Q: The target is a PPC domain-containing protein from unclassified Elusimicrobiota.

Target sequence: MIFKLNYGEDITQAITEKCRRKKIKSAFVFFIGAVKIATIGYYNQKTKKYKKIFINKPMEIVSGIGNISVKEGKQFLHAHISLADKKGKLSGGHLFSPTIVFACEVFIIPQKQKLVRKFDEKTGLFLW

Starting minibinder: NTEQLSREVIDAFRRFVAAKRNGSPDVAERFEEYQEASRRHYRSVKRENGDDPDDPMEEEFEL

Predicted complex (target, then binder):
């Protein structure tokens, strides 16, 4: 399934809402485009907490890669994003909101296997 | 908190887009509200990370 997001949408909200409406509970997700702003994170494996970076400038989406699963009874997008600035310098990490679309083309491959995330004490993350 | 401020940024940008699409006379005001929401979110992220919330934020805003 291939579609585009609208200008001004939040990537996570828009993809999650699309999957909810289409009753897609398990999928591979890939996206490219450009954002007005982005929020990315790095997981500190010792403290088990994210450090977030808010990027308040236009960026190219070099790659967005993730999956849809079920977390606590709801569709959940887990994605990582690679971004390029106007000089082509790359940065990236775990995708967080707000990350606001300038233009975004999305490819979703629904999967038959049900993926359900549960809390994992070793990592401190919800994993399927 | 940072999660609430994140939603405020999203909502403010949506109001700006709607005003711009409709040719509303308040487009500039909606854009300023978005800019301020973004600055509040940035400061909150900096505080949450243990950084200085007064660190300069790179901004490239366009109407």

A: All structures and effects here are predicted rather than measured, so real binding may differ.

Q: What happens with binder mutations V to Y at position 9 and F to T at position 61?

A: V9, in helix 1, rests on target P98, while loop residue F61 grazes target N56. Predicted affinity is lower, and no reliable pose emerges. Tyrosine may be too bulky beside the proline, though either mutation could be responsible.

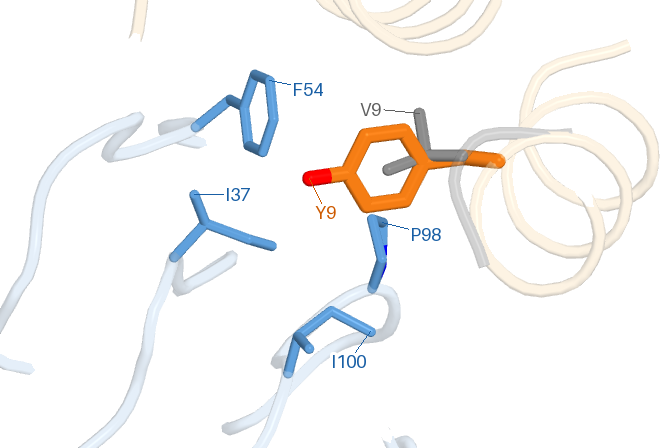
V to Y at position 9 near target F54 and P98, with the old side chain gray, the new one orange and target residues blue. The close-ups each come from a single predicted structure, whose polar contacts are dashed; the description keeps to bonds found in a majority of the models.

Q: What about M to N at position 57 with E to N at position 59?

A: In the binder's loop, M57 lies against target F54 and N56, and E59 brushes that same asparagine. The pair is expected to reduce affinity. The binder's placement becomes uncertain, perhaps because asparagine cannot replace methionine's hydrophobic contact.

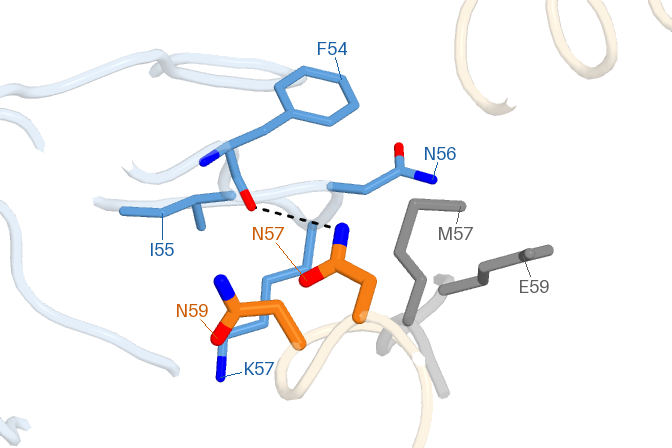
M to N at position 57 and E to N at position 59, near target F54 and N56.

Q: And V to Y at position 45 with E to L at position 58?

A: V45, in helix 2, touches target K52, and loop residue E58 forms a salt bridge with target K57. The modelled interface deteriorates, leaving no dependable pose. Added bulk or the missing charge could explain it.

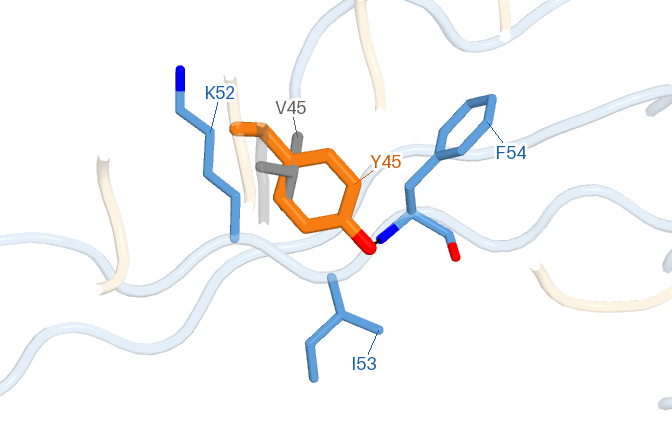
V to Y at position 45, near target K52 and F54.

Q: What does F to Y at position 13 do?

A: F13, in helix 1, sits against target Y7, G8, K36 and I100. Predicted affinity is higher, making this the current lead. Tyrosine keeps those contacts except Y7, and binder S6 loses its hydrogen bond to the backbone of target S97. These changes do not explain the gain.

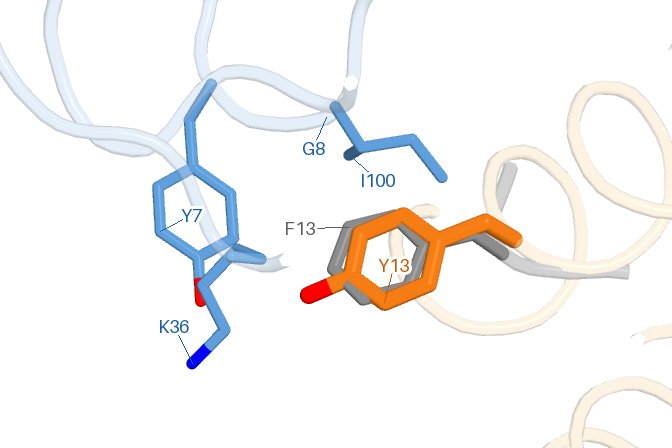
F to Y at position 13, among target Y7, G8, K36 and I100.

Q: How about R to N at position 14 with Y to L at position 42?

A: R14, in helix 1, hydrogen-bonds to target Q13, and Y42, in helix 2, leans on target F54. Predicted affinity is much lower, with no trustworthy pose. Asparagine may be too short to reach, or leucine may be a poor substitute for the ring.

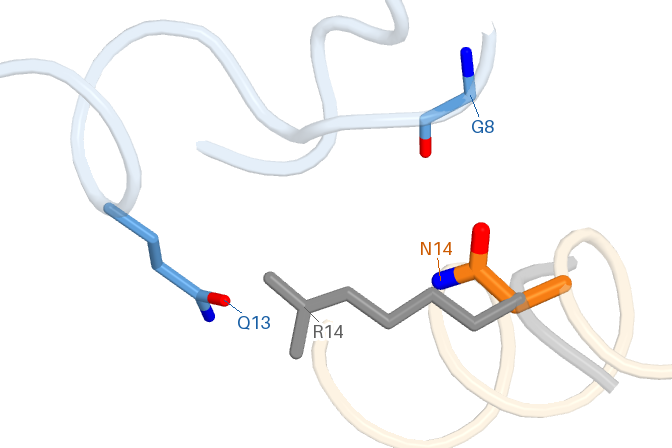
R to N at position 14, near target G8 and Q13.

Q: And Y to I at position 42 with V to E at position 45?

A: Binder Y42 and V45 meet target F54 and K52, respectively. The modelled interface deteriorates sharply, and the binder cannot be placed reliably. Losing aromatic or hydrophobic packing may outweigh any attraction between glutamate and the lysine.

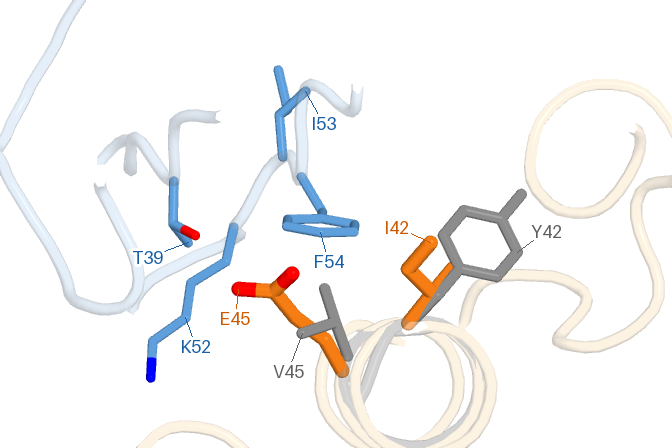
Y to I at position 42 and V to E at position 45, overlaid on the earlier pose near target K52 and F54.

Q: What follows from Y to F at both positions 13 and 42?

A: Binder Y13 contacts target G8, K36 and I100, while binder Y42 contacts target F54. This step is expected to reduce affinity greatly, and the pose is uncertain. Both rings remain, suggesting that at least one hydroxyl matters.

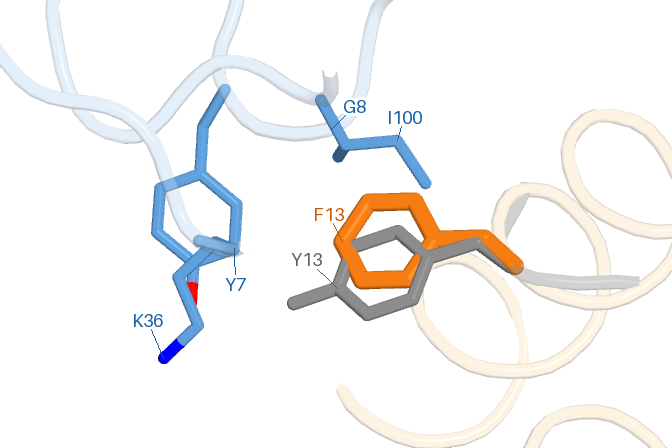
Y to F at position 13, overlaid on the earlier pose near target Y7, G8, K36 and I100.

Q: And D to E at position 55?

A: Binder loop residue D55 has no stable target contact. Predicted affinity is about the same, so the mutation is not kept. Glutamate finds no partner either, which probably explains why.

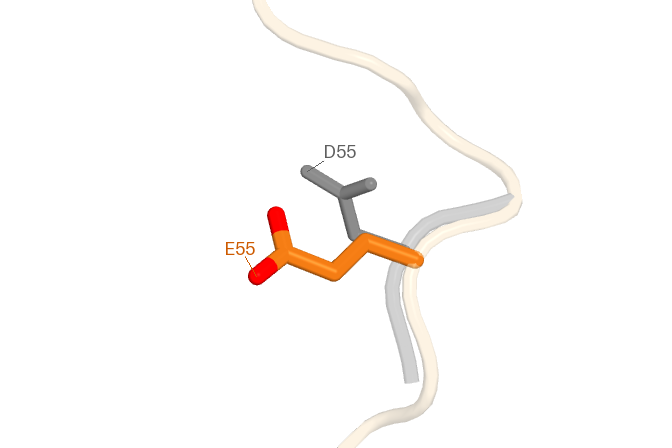
D to E at position 55, with no target residue nearby.

Q: What about K to R at position 46 with P to E at position 56?

A: Neither K46, in helix 2, nor P56, in the loop, consistently touches the target. Predicted affinity is lower. The replacements make no steady contacts to explain this, though losing proline might loosen the loop.

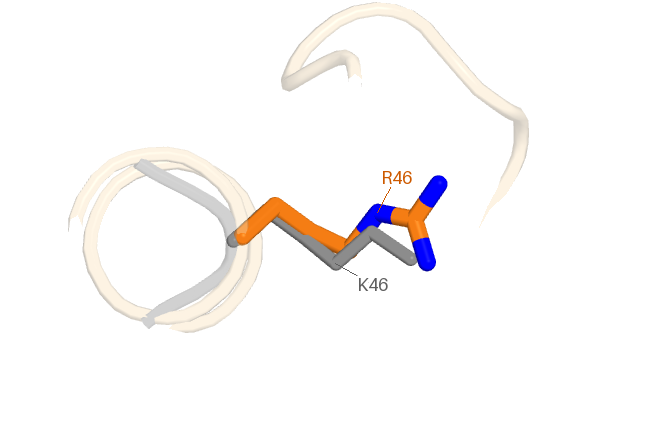
K to R at position 46, with no target residue nearby.

Q: How do S to A at position 6 and D to E at position 51 fare?

A: S6, in helix 1, touches target S97 and P98, and loop residue D51 only just reaches target K51. The modelled interface improves, and both mutations join the current lead. Alanine still touches target S97, while glutamate forms a salt bridge with target K51. Its longer reach plausibly helps, but this step cannot separate the two mutations.

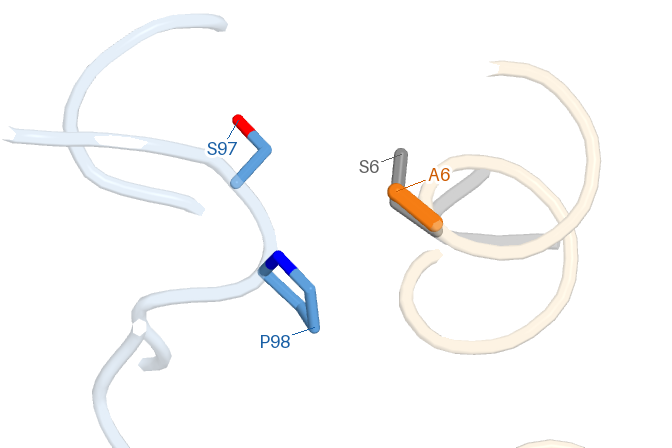
S to A at position 6, beside target S97 and P98.

Q: What does V to Y at position 45 do alone?

A: Binder V45 rests on target K52. Predicted affinity is far lower. Tyrosine touches target K52 and F54 and hydrogen-bonds to the lysine's backbone, and new contacts appear elsewhere. However, binder S38, E48 and N49 lose interactions with target F54, K52 and K51, respectively, including a salt bridge. The large ring may shift how helix 2 sits.

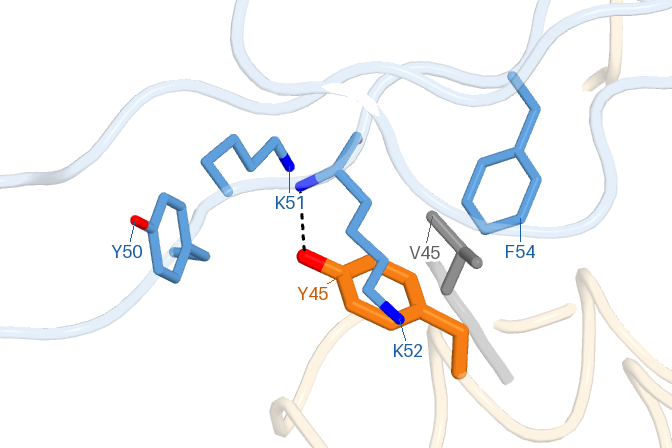
V to Y at position 45, near target K51, K52 and F54.

Q: And E to A at position 51?

A: Binder E51 pairs with target K51. The mutation is expected to reduce affinity. Alanine makes no lasting contact, which supports the idea that the salt bridge contributes.

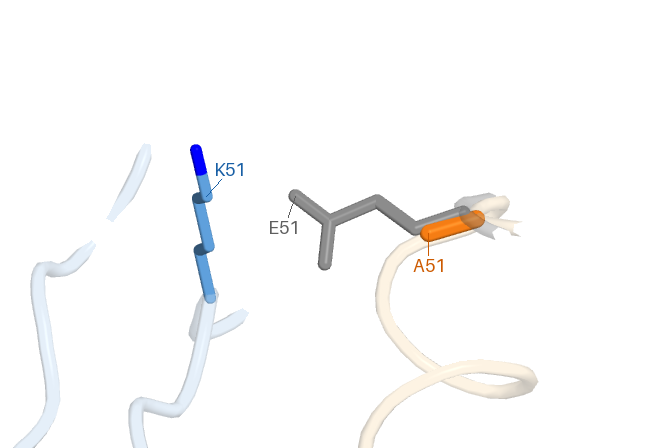
E to A at position 51, beside target K51.

Q: What about E to P at position 60?

A: Binder loop residue E60 lies against target K57. Predicted affinity hardly changes, and the current lead stays. Proline grazes target N56, and binder H41 loses contact with target F54, changes that appear tolerable.

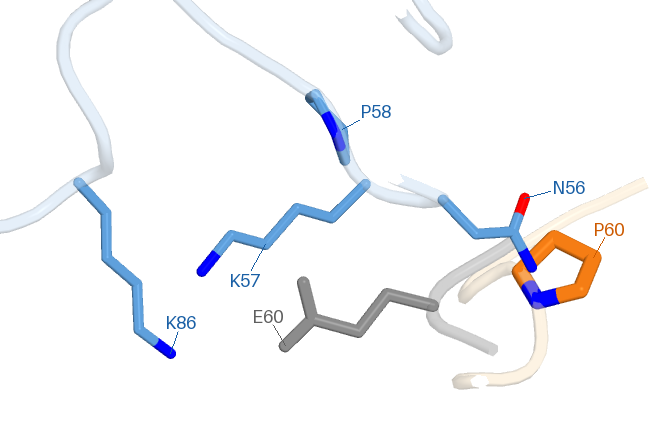
E to P at position 60, near target N56, K57, P58 and K86.

Q: What comes of H to Y at position 41 with E to A at position 59?

A: H41, in helix 2, contacts target F54 and P98, while binder E59 skims target N56. The pair is expected to enhance affinity and is carried forward. Tyrosine keeps both contacts and adds a hydrogen bond to target T39. Alanine settles against target N56, and binder I10 reaches target Q13. The new hydrogen bond may help, although neither mutation is tested alone.

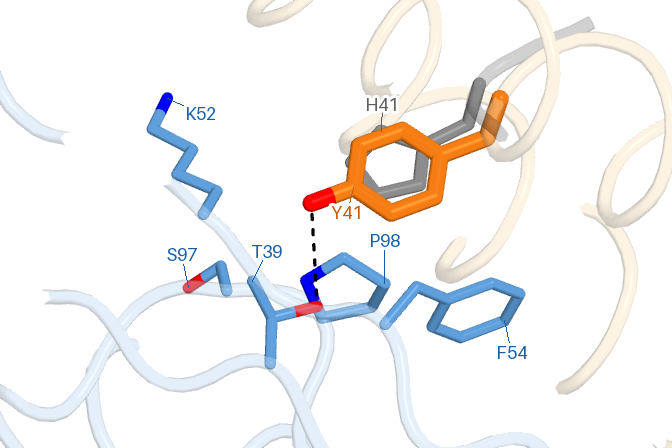
H to Y at position 41, near target T39, F54 and P98.

Q: And A to Y at position 6 with V to M at position 17?

A: In helix 1, A6 lightly touches target S97 and P98, and V17 rests on target Y7. The modelled interface deteriorates severely. The new tyrosine meets target S97, but methionine leaves target Y7 and merely brushes target E9. Also lost are the current lead's hydrogen bond from Y13 to target Y7 and its salt bridge from E60 to target K86. Either larger side chain might displace the binder.

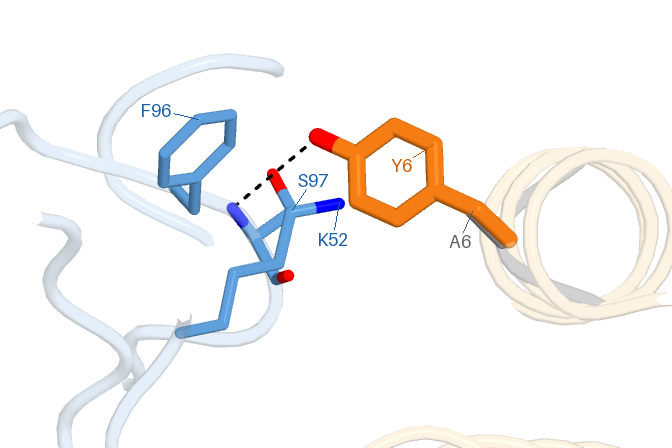
A to Y at position 6 near target F96 and S97, with the old binder overlaid on the new pose.

Q: What does Y to F at position 13 do alone?

A: Binder Y13 hydrogen-bonds to target Y7 and touches target G8, K36 and I100. Predicted affinity is essentially unchanged, so tyrosine stays. Phenylalanine packs against all these residues, suggesting that the ring suffices in this design. That points to position 42 in the earlier double phenylalanine step, though the surrounding sequence differs.

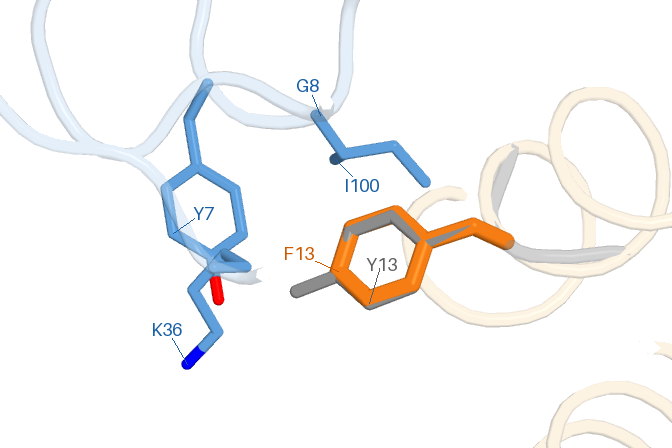
Y to F at position 13, among target Y7, G8, K36 and I100.

Q: And E to Q at position 29 with E to A at position 36?

A: Both sit in helix 2 without stable target contacts. The modelled interface holds steady, and neither mutation is kept. Their replacements also find no partner, the likely reason.

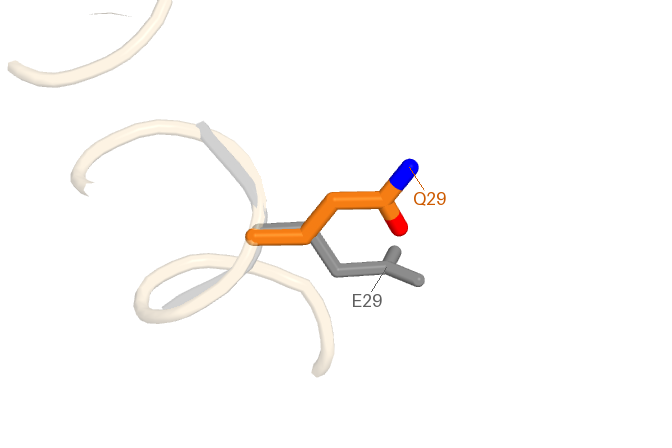
E to Q at position 29, with no target residue nearby.

Q: Which design is best overall?

A: The current lead, whose predicted affinity is far higher than the starting design's and whose modelled interface is confident. It carries S to A at position 6, F to Y at position 13, H to Y at position 41, D to E at position 51 and E to A at position 59.

Final sequence: NTEQLAREVIDAYRRFVAAKRNGSPDVAERFEEYQEASRRYYRSVKRENGEDPDDPMEAEFEL

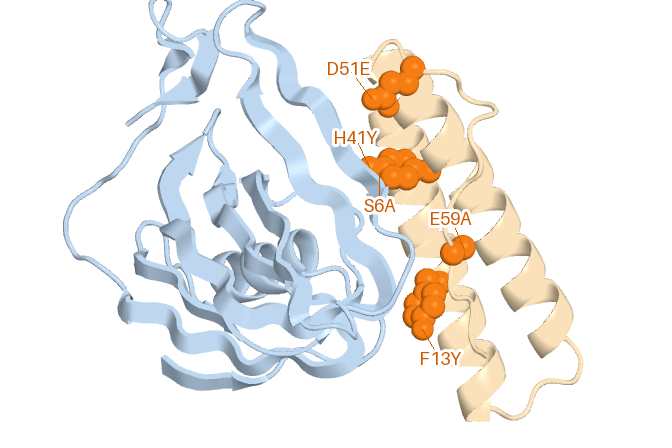
The final complex, with the target pale blue, the binder pale orange and mutated side chains as orange spheres.

Q: What does this target want from a binder?

A: The predictions favor aromatic residues on both helices: a ring at position 13 against target G8, K36 and I100, and tyrosines at 41 and 42 against target F54, with 41 also bonding to target T39. Around them, they favor compact side chains at 6, 9, 17 and 45, methionine at 57 on target F54, arginine at 14 reaching target Q13, and glutamate at 51 pairing with target K51. Of these positions, only 13, 45 and 51 are tested singly, so the rest are less certain.

The predictions argue against a bulky ring at 45 or losing the charge at 51 and, more tentatively, against enlarging 6, 9 or 17 or replacing the tyrosine at 42.